Designing a minibinder against a response regulator

The starting design is a 66-residue minibinder that lays two helices against a response regulator transcription factor from the Bacteroidota/Chlorobiota group. All structures and outcomes here are computed, and none has been tested at the bench.

Target: MKILLAEDDALTTQSLTYFLKAKNYEILHAKDGEAALRFLKTDVFDLIITDLNMPKIGGMELIHIIRNDLGLETPVIVLTASGIEQTELDAFAMGASEFISKPFSPSVLNTRIQRLVPIS

Starting binder: NMAGATPEERAIPESFFQILVRMARADKKRAGSPAAHQRYVRRAIKVLRDFAFDDEDVRRFERLVN

Backbone model:
């Protein structure tokens, strides 16, 4: 499974990447939405994990581009500190597949990945 | 109530916690000063809190990496 991780915090990225690689996932990291978009134009991914608050292109705009400009149906998990109901509703309307607010346990993230991209 | 958690449910957060411990210990060896290491530790604590670790876990982390 190949995952695009769009996250601007270096330490969050390093810890998540290590954790997800221990589960035999391939991870490519984009430090912002602009880098994420460049990867999406050149690579195929099974799953996208994105924060909403990123420099340049934020997560909501990224989801919009994925669904409407690129026409991709790749599952998208949103990870965000902004967990109010309206933000969650907006993310799903834009085309998100899952919405996870911080704080959350690593078990929750792993379970949601397995539900969205089941591998026998 | 924590009594309902399976061993696997407890093992996943613990494995993530230990990743951060290993990374912080590696930072201590590379850091140019104690102050640089403490800045790293403060950032690591923010990550722990984002992943639902409580104050007891944070205190344990600090003991293991300082």
């Amino acid at each position: 499974m190949k995952i695009l991780l769009a996250e601007d915090d270096a330490l969050t990225t390093q810890s998540l990447t290590y954790f997800l690689k221990a589960k035999n996932y391939e991870i490519l990291h984009a430090k912002d939405g602009e880098a994420a978009l460049r990867f999406l134009k050149t690579d195929v991914f099974d799953l996208i994990i994105t924060d909403l608050n990123m420099p340049k292109i934020g997560g909501m705009e990224l989801i919009h581009i994925i669904r409407n400009d690129l026409g991709l149906e790749t599952p998208v998990i949103v990870l965000t500190a902004s967990g109010i109901e309206q933000t969650e509703l907006d993310a799903f309307a834009m085309g998100a597949s899952e919405f996870i607010s911080k704080p959350f346990s690593p078990s929750v993230l792993n379970t949601r990945i397995q539900r969205l991209v089941p591998i026998s | 109530n924590m009594a309902g958690a399976t061993p696997e449910e407890r093992a996943i957060p613990e494995s993530f916690f230990q990743i951060l411990v290993r990374m912080a210990r590696a930072d201590k060896k590379r850091a140019g000063s104690p102050a640089a290491h403490q800045r790293y530790v403060r950032r690591a604590i923010k990550v722990l809190r984002d992943f639902a670790f409580d104050d007891e876990d944070v205190r344990r982390f600090e003991r293991l990496v300082n």

The binder's first helix lies across the target's Ser15, Tyr18, Phe19 and Pro106. Its second helix covers the target's Leu11 and ends beside the loop running from Lys102 to Ser105. Each trial is compared with the reference, the best design so far.

1. We begin with F51H, in the second helix, where the binder's Phe51 rests against the target's Leu16, Phe104 and Pro106. Carrying F51H, the binder is predicted to bind far worse than the reference. It has no reliable placement, and a polar ring probably suits these nonpolar neighbours poorly.

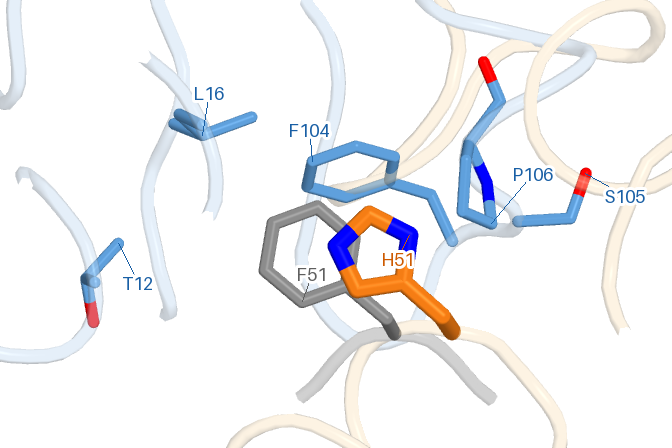
F51H overlaid on the earlier pose near the target's Leu16, Phe104 and Pro106, with the old side chain gray, the new one orange and target residues blue. In every panel, a dashed line is a polar contact in that particular model; the text counts only contacts that most of the models share.

2. F16I changes a first-helix ring that touches the target's Ser15, Phe19 and Pro106. Incorporating F16I is expected to reduce affinity. The docking becomes uncertain. Isoleucine is hydrophobic too, so the ring's size or flatness may matter.

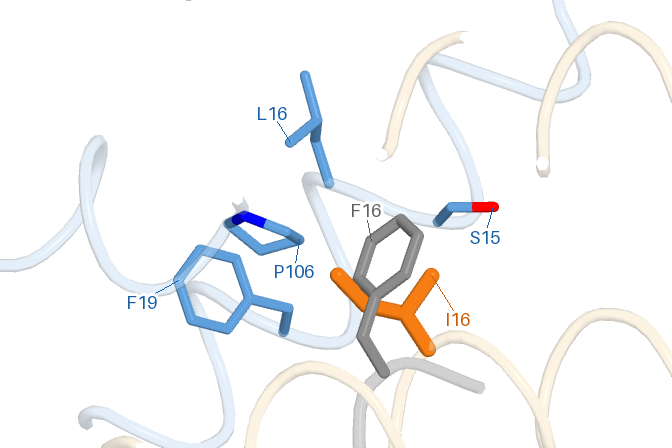
F16I beside the target's Ser15, Phe19 and Pro106.

3. E9D and D50N come together. The binder's Glu9 grazes the target's Ser107, while its Asp50 forms a salt bridge with the target's Lys102 and a backbone hydrogen bond with Phe104. The pair enhances predicted affinity and enters the reference. Asp9 still grazes Ser107, and Asn50 keeps the backbone bond and Lys102 contact without the salt bridge. The binder's Ile19 also reaches the target's Ser15. The bridge appears dispensable, but neither replacement can take the credit alone.

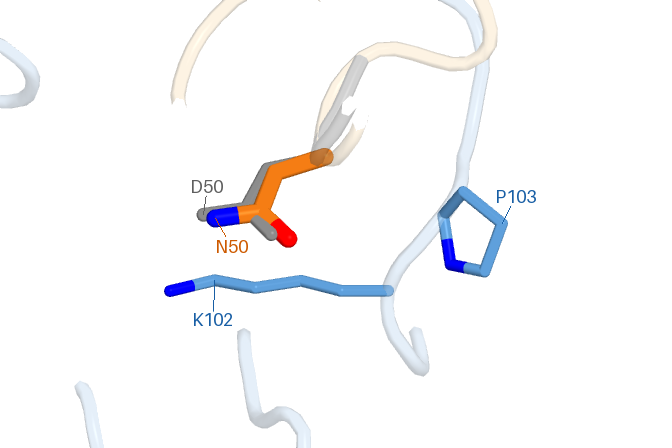
D50N beside the target's Lys102 and Pro103.

4. M23F and F51Q alter both helices. The binder's Met23 lies against the target's Gln14, Ser15 and Tyr18, and Phe51 against Leu16, Phe104 and Pro106. For predicted binding, the combination is strongly detrimental. No dependable pose emerges. Bulk at 23, polarity at 51, or both could be responsible.

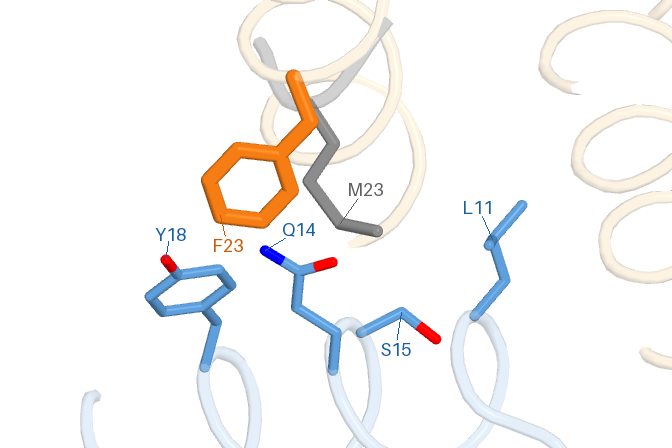
M23F overlaid on the earlier pose near the target's Gln14, Ser15 and Tyr18.

5. M23E changes only that methionine beside the target's Gln14, Ser15 and Tyr18. Carrying M23E, the binder is predicted to bind much more weakly. Its position is unresolved, perhaps because a carboxylate is costly to bury against these uncharged residues.

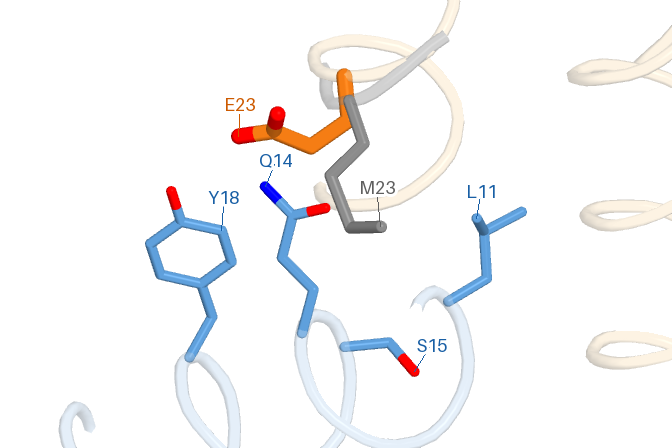
M23E overlaid on the earlier pose near the target's Gln14, Ser15 and Tyr18.

6. N50D and F51M change neighbours: the binder's Asn50 meets the target's Lys102 and Phe104, and Phe51 meets Leu16, Phe104 and Pro106. Incorporating both is expected to reduce affinity sharply. The complex is too uncertain to read, and we cannot separate the returning charge from the missing ring.

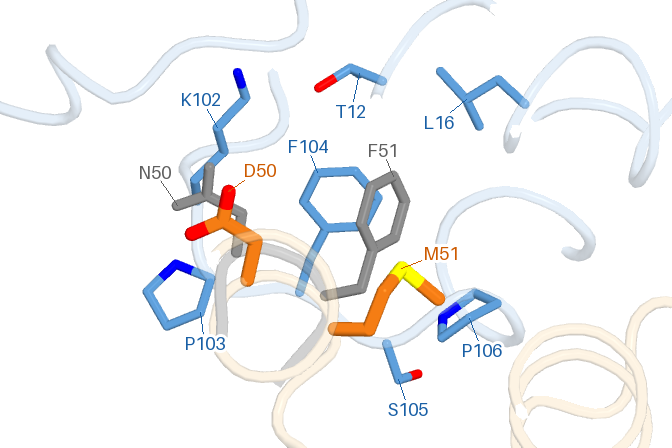
N50D and F51M overlaid on the earlier pose near the target's Leu16, Lys102, Phe104 and Pro106.

7. F16N replaces the ring that now touches the target's Ser15, Leu16, Phe19 and Pro106. The substitution greatly reduces predicted affinity. The binder finds no convincing seat, plausibly because a small amide cannot cover this largely hydrophobic patch.

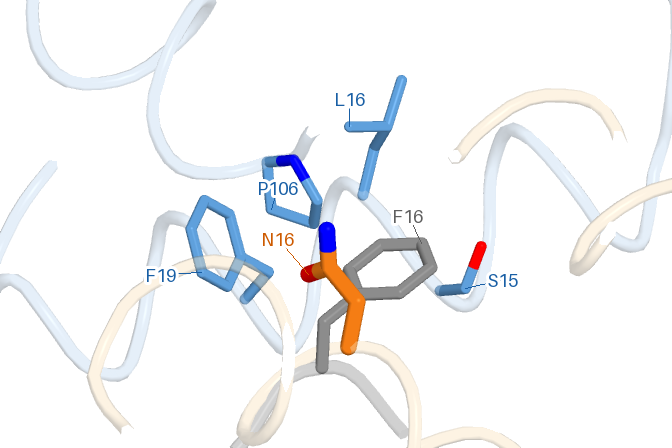
F16N overlaid on the earlier pose near the target's Leu16, Phe19 and Pro106.

8. F51Y adds a hydroxyl to the ring facing the target's Leu16, Phe104 and Pro106. For predicted binding, F51Y is highly detrimental. There is no trustworthy arrangement to inspect, but the hydroxyl may lack room or a hydrogen-bonding partner.

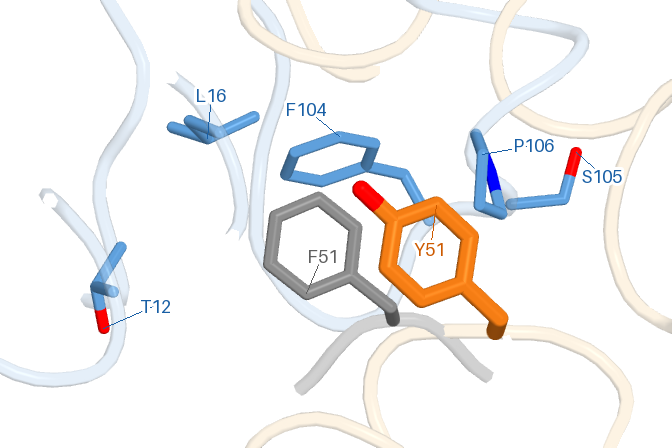
F51Y overlaid on the earlier pose near the target's Leu16, Phe104 and Pro106.

9. I12V and A52V are paired. The binder's Ile12, in the first helix, contacts the target's Phe19, Pro106 and Ser107, and its loop residue Ala52 contacts Pro103 and Phe104. Carrying both, the binder is predicted to bind far worse. Its placement is doubtful. Shortening one side chain could leave a gap, or enlarging the other could crowd the target's loop.

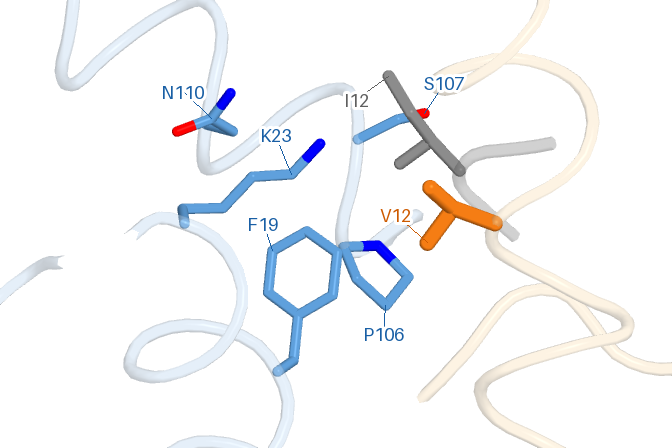
I12V beside the target's Phe19, Pro106 and Ser107.

10. F16Q and F51G remove the two rings that flank the target's Leu16 and Pro106. Incorporating them is expected to cut affinity severely. No clear binding mode remains, which fits the loss of so much nonpolar surface, though each replacement's share is unknown.

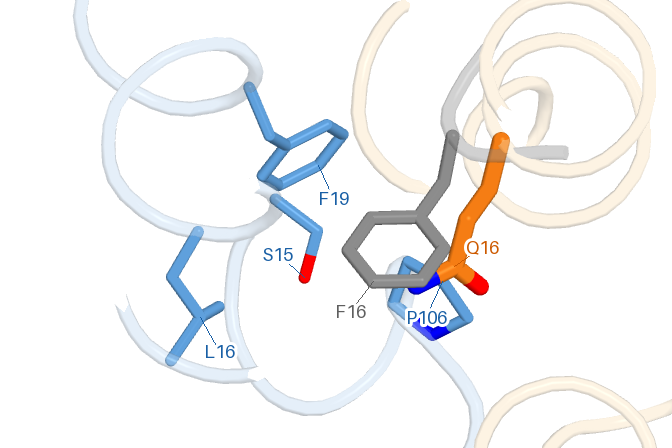
F16Q overlaid on the earlier pose near the target's Leu16, Phe19 and Pro106.

11. S15E changes the binder's Ser15, a first-helix residue that only brushes the target's Phe19. The substitution enhances predicted affinity and is carried forward. Glu15 lies along Phe19 and forms a salt bridge with the target's Lys23. Its length probably lets it supply both packing and a complementary charge.

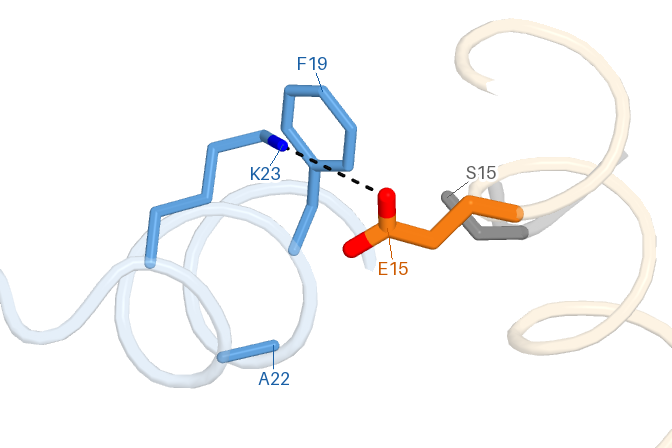
S15E beside the target's Phe19, Ala22 and Lys23.

12. I19V trims the binder's Ile19, which leans on the target's Tyr18 and Phe19. For predicted binding, I19V is detrimental. Val19 touches Ser15 and Tyr18 but loses Phe19, while the binder's Asp9 gains a backbone hydrogen bond to the target's Ser107. Isoleucine's extra carbon seems to help it span both aromatic rings.

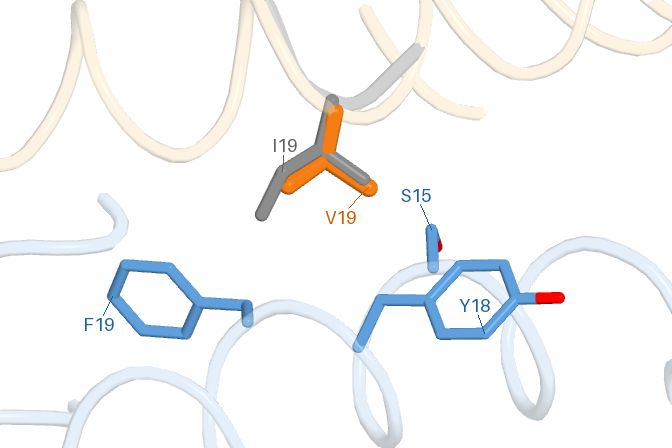
I19V beside the target's Ser15, Tyr18 and Phe19.

13. F16L puts leucine in place of the ring against the target's Ser15, Phe19 and Pro106. Carrying F16L, the binder is predicted to bind much worse. Leu16 keeps Ser15 and Pro106 but misses Phe19. The binder's Phe53 also leaves the target's Pro106, although its Val47 gains Thr12. As with isoleucine, hydrophobicity without the ring's reach looks insufficient.

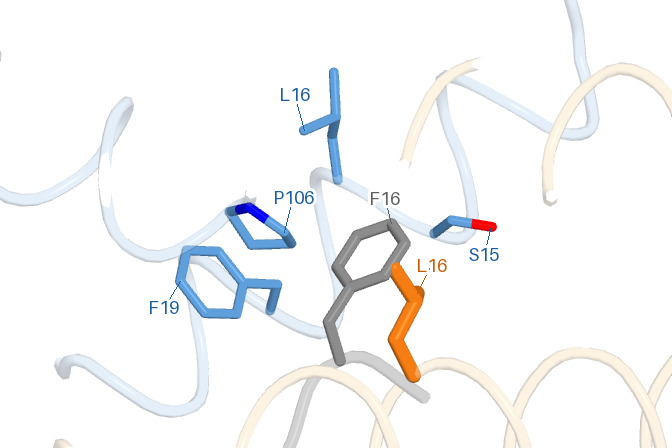
F16L beside the target's Ser15, Phe19 and Pro106.

14. R43K changes a second-helix arginine resting on the target's Leu11. Incorporating R43K is expected to leave affinity about the same, so the reference stands. Lys43 only skims Leu11, suggesting that this contact contributes little.

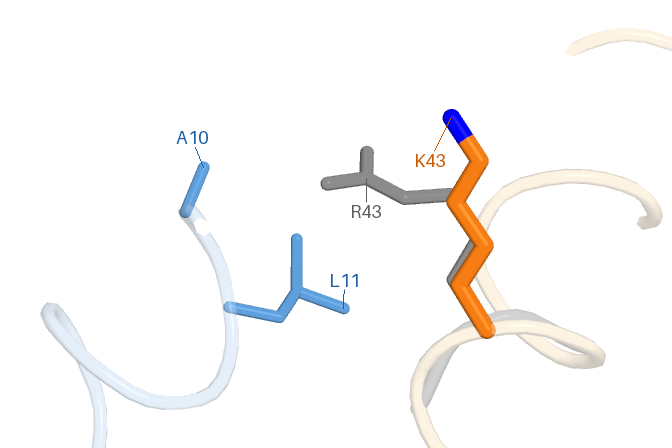
R43K beside the target's Ala10 and Leu11.

15. F51M now comes alone, replacing the ring against the target's Leu16, Phe104 and Pro106. The substitution is roughly neutral for predicted affinity and is not kept. Met51 holds Phe104 and Pro106 but loses Leu16, and the binder's Ala52 gains the target's Ser105. A flexible nonpolar chain can apparently stand in. This casts suspicion on N50D in trial 6, though that design also lacked Glu15.

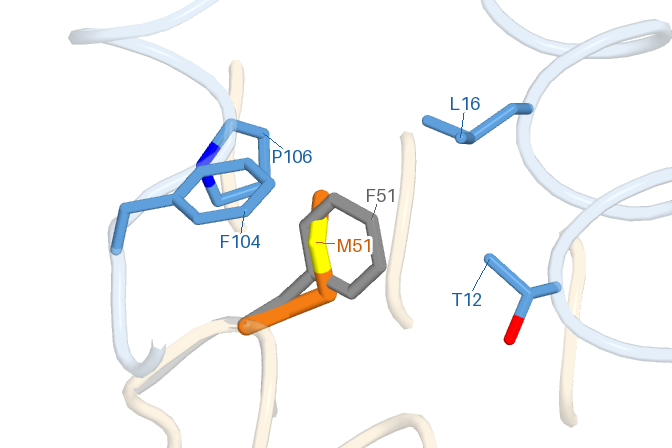
F51M beside the target's Leu16, Phe104 and Pro106.

16. P13N changes a first-helix proline in faint contact with the target's Ser105, Pro106 and Ser107. For predicted binding, P13N is beneficial, and it joins the reference. Asn13 nestles against Pro106 and hydrogen-bonds to both the backbone and side chain of Ser107, which the binder's Asp9 now also contacts more fully. The amide offers bonds that proline's side chain cannot, a likely source of the gain.

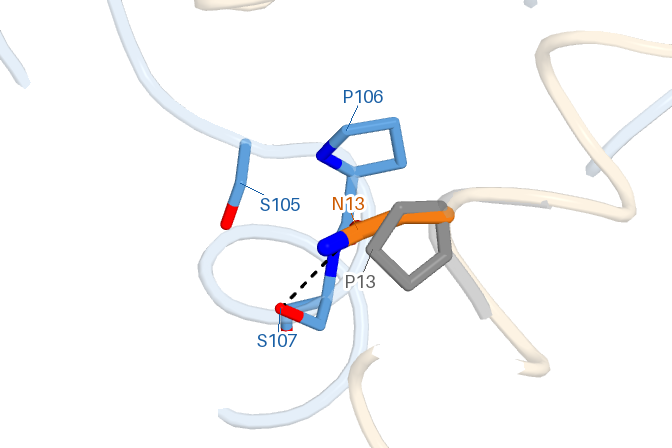
P13N beside the target's Ser105, Pro106 and Ser107.

17. F51L replaces a ring now touching the target's Thr12, Leu16, Phe104 and Pro106. Carrying F51L, the binder is predicted to bind worse. Leu51 retains only Phe104 and Pro106. The binder's Ala52 gains the target's Ser105, but its Ile12, Asn13 and Leu20 lose Asn110, Pro106 and Ser15 respectively. Methionine also gave up Leu16 without evident cost, so branched leucine may instead be unsettling the first helix.

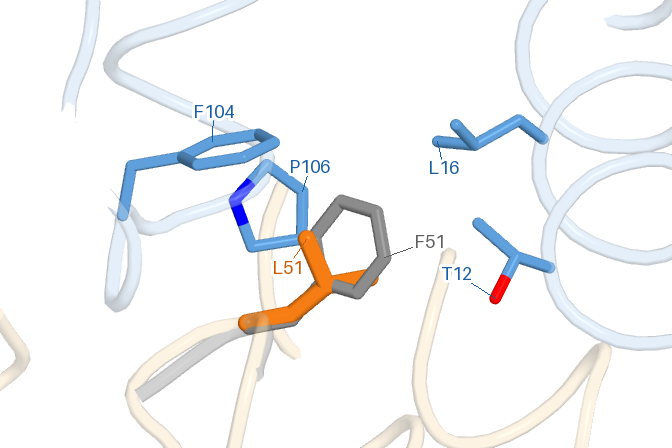
F51L beside the target's Thr12, Leu16, Phe104 and Pro106.

18. I12L moves a branch in the binder side chain facing the target's Phe19, Ser107 and Asn110. Incorporating I12L is not expected to alter affinity appreciably, and the reference is unchanged. Leu12 keeps the same partners, so either shape seems to fit.

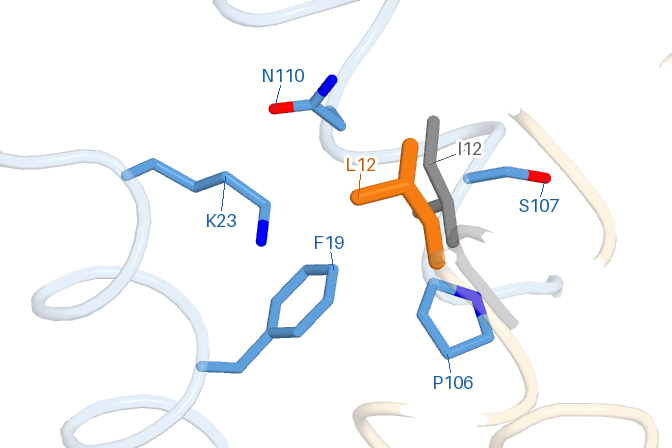
I12L beside the target's Phe19, Ser107 and Asn110.

The best design overall comes from trial 16 and carries E9D, P13N, S15E and D50N. It is predicted to bind far better than the start, with a confidently modelled interface.

Final binder: NMAGATPEDRAINEEFFQILVRMARADKKRAGSPAAHQRYVRRAIKVLRNFAFDDEDVRRFERLVN

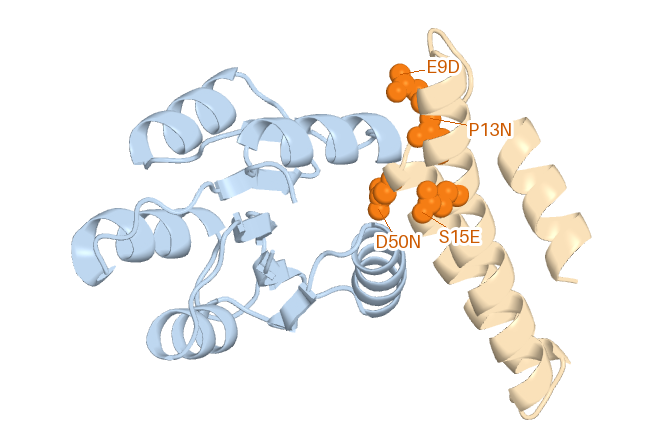
The final complex, with the target pale blue, the binder pale orange and side chains that differ from the start as orange spheres.

So what does this target want? The predictions favor a hydrophobic core over its Leu16, Phe19, Phe104 and Pro106, built on the binder's Phe16 and Phe51. Position 16 does best with phenylalanine, while 51 also accommodates methionine, at least alongside Asn50 and Glu15. Around them, the predictions favor isoleucine at 19, methionine at 23, and isoleucine or leucine at 12.

At the rim, they favor polar side chains with a partner in reach: the binder's Glu15 for the target's Lys23, and its Asn13 for Ser107. Asp9 and Asn50 are supported as a pair, with position 50 keeping its backbone bond to the target's Phe104, and 43 takes arginine or lysine. The predictions argue against smaller or polar residues at binder position 16, histidine, tyrosine or leucine at 51, valine at 19, and glutamate at 23.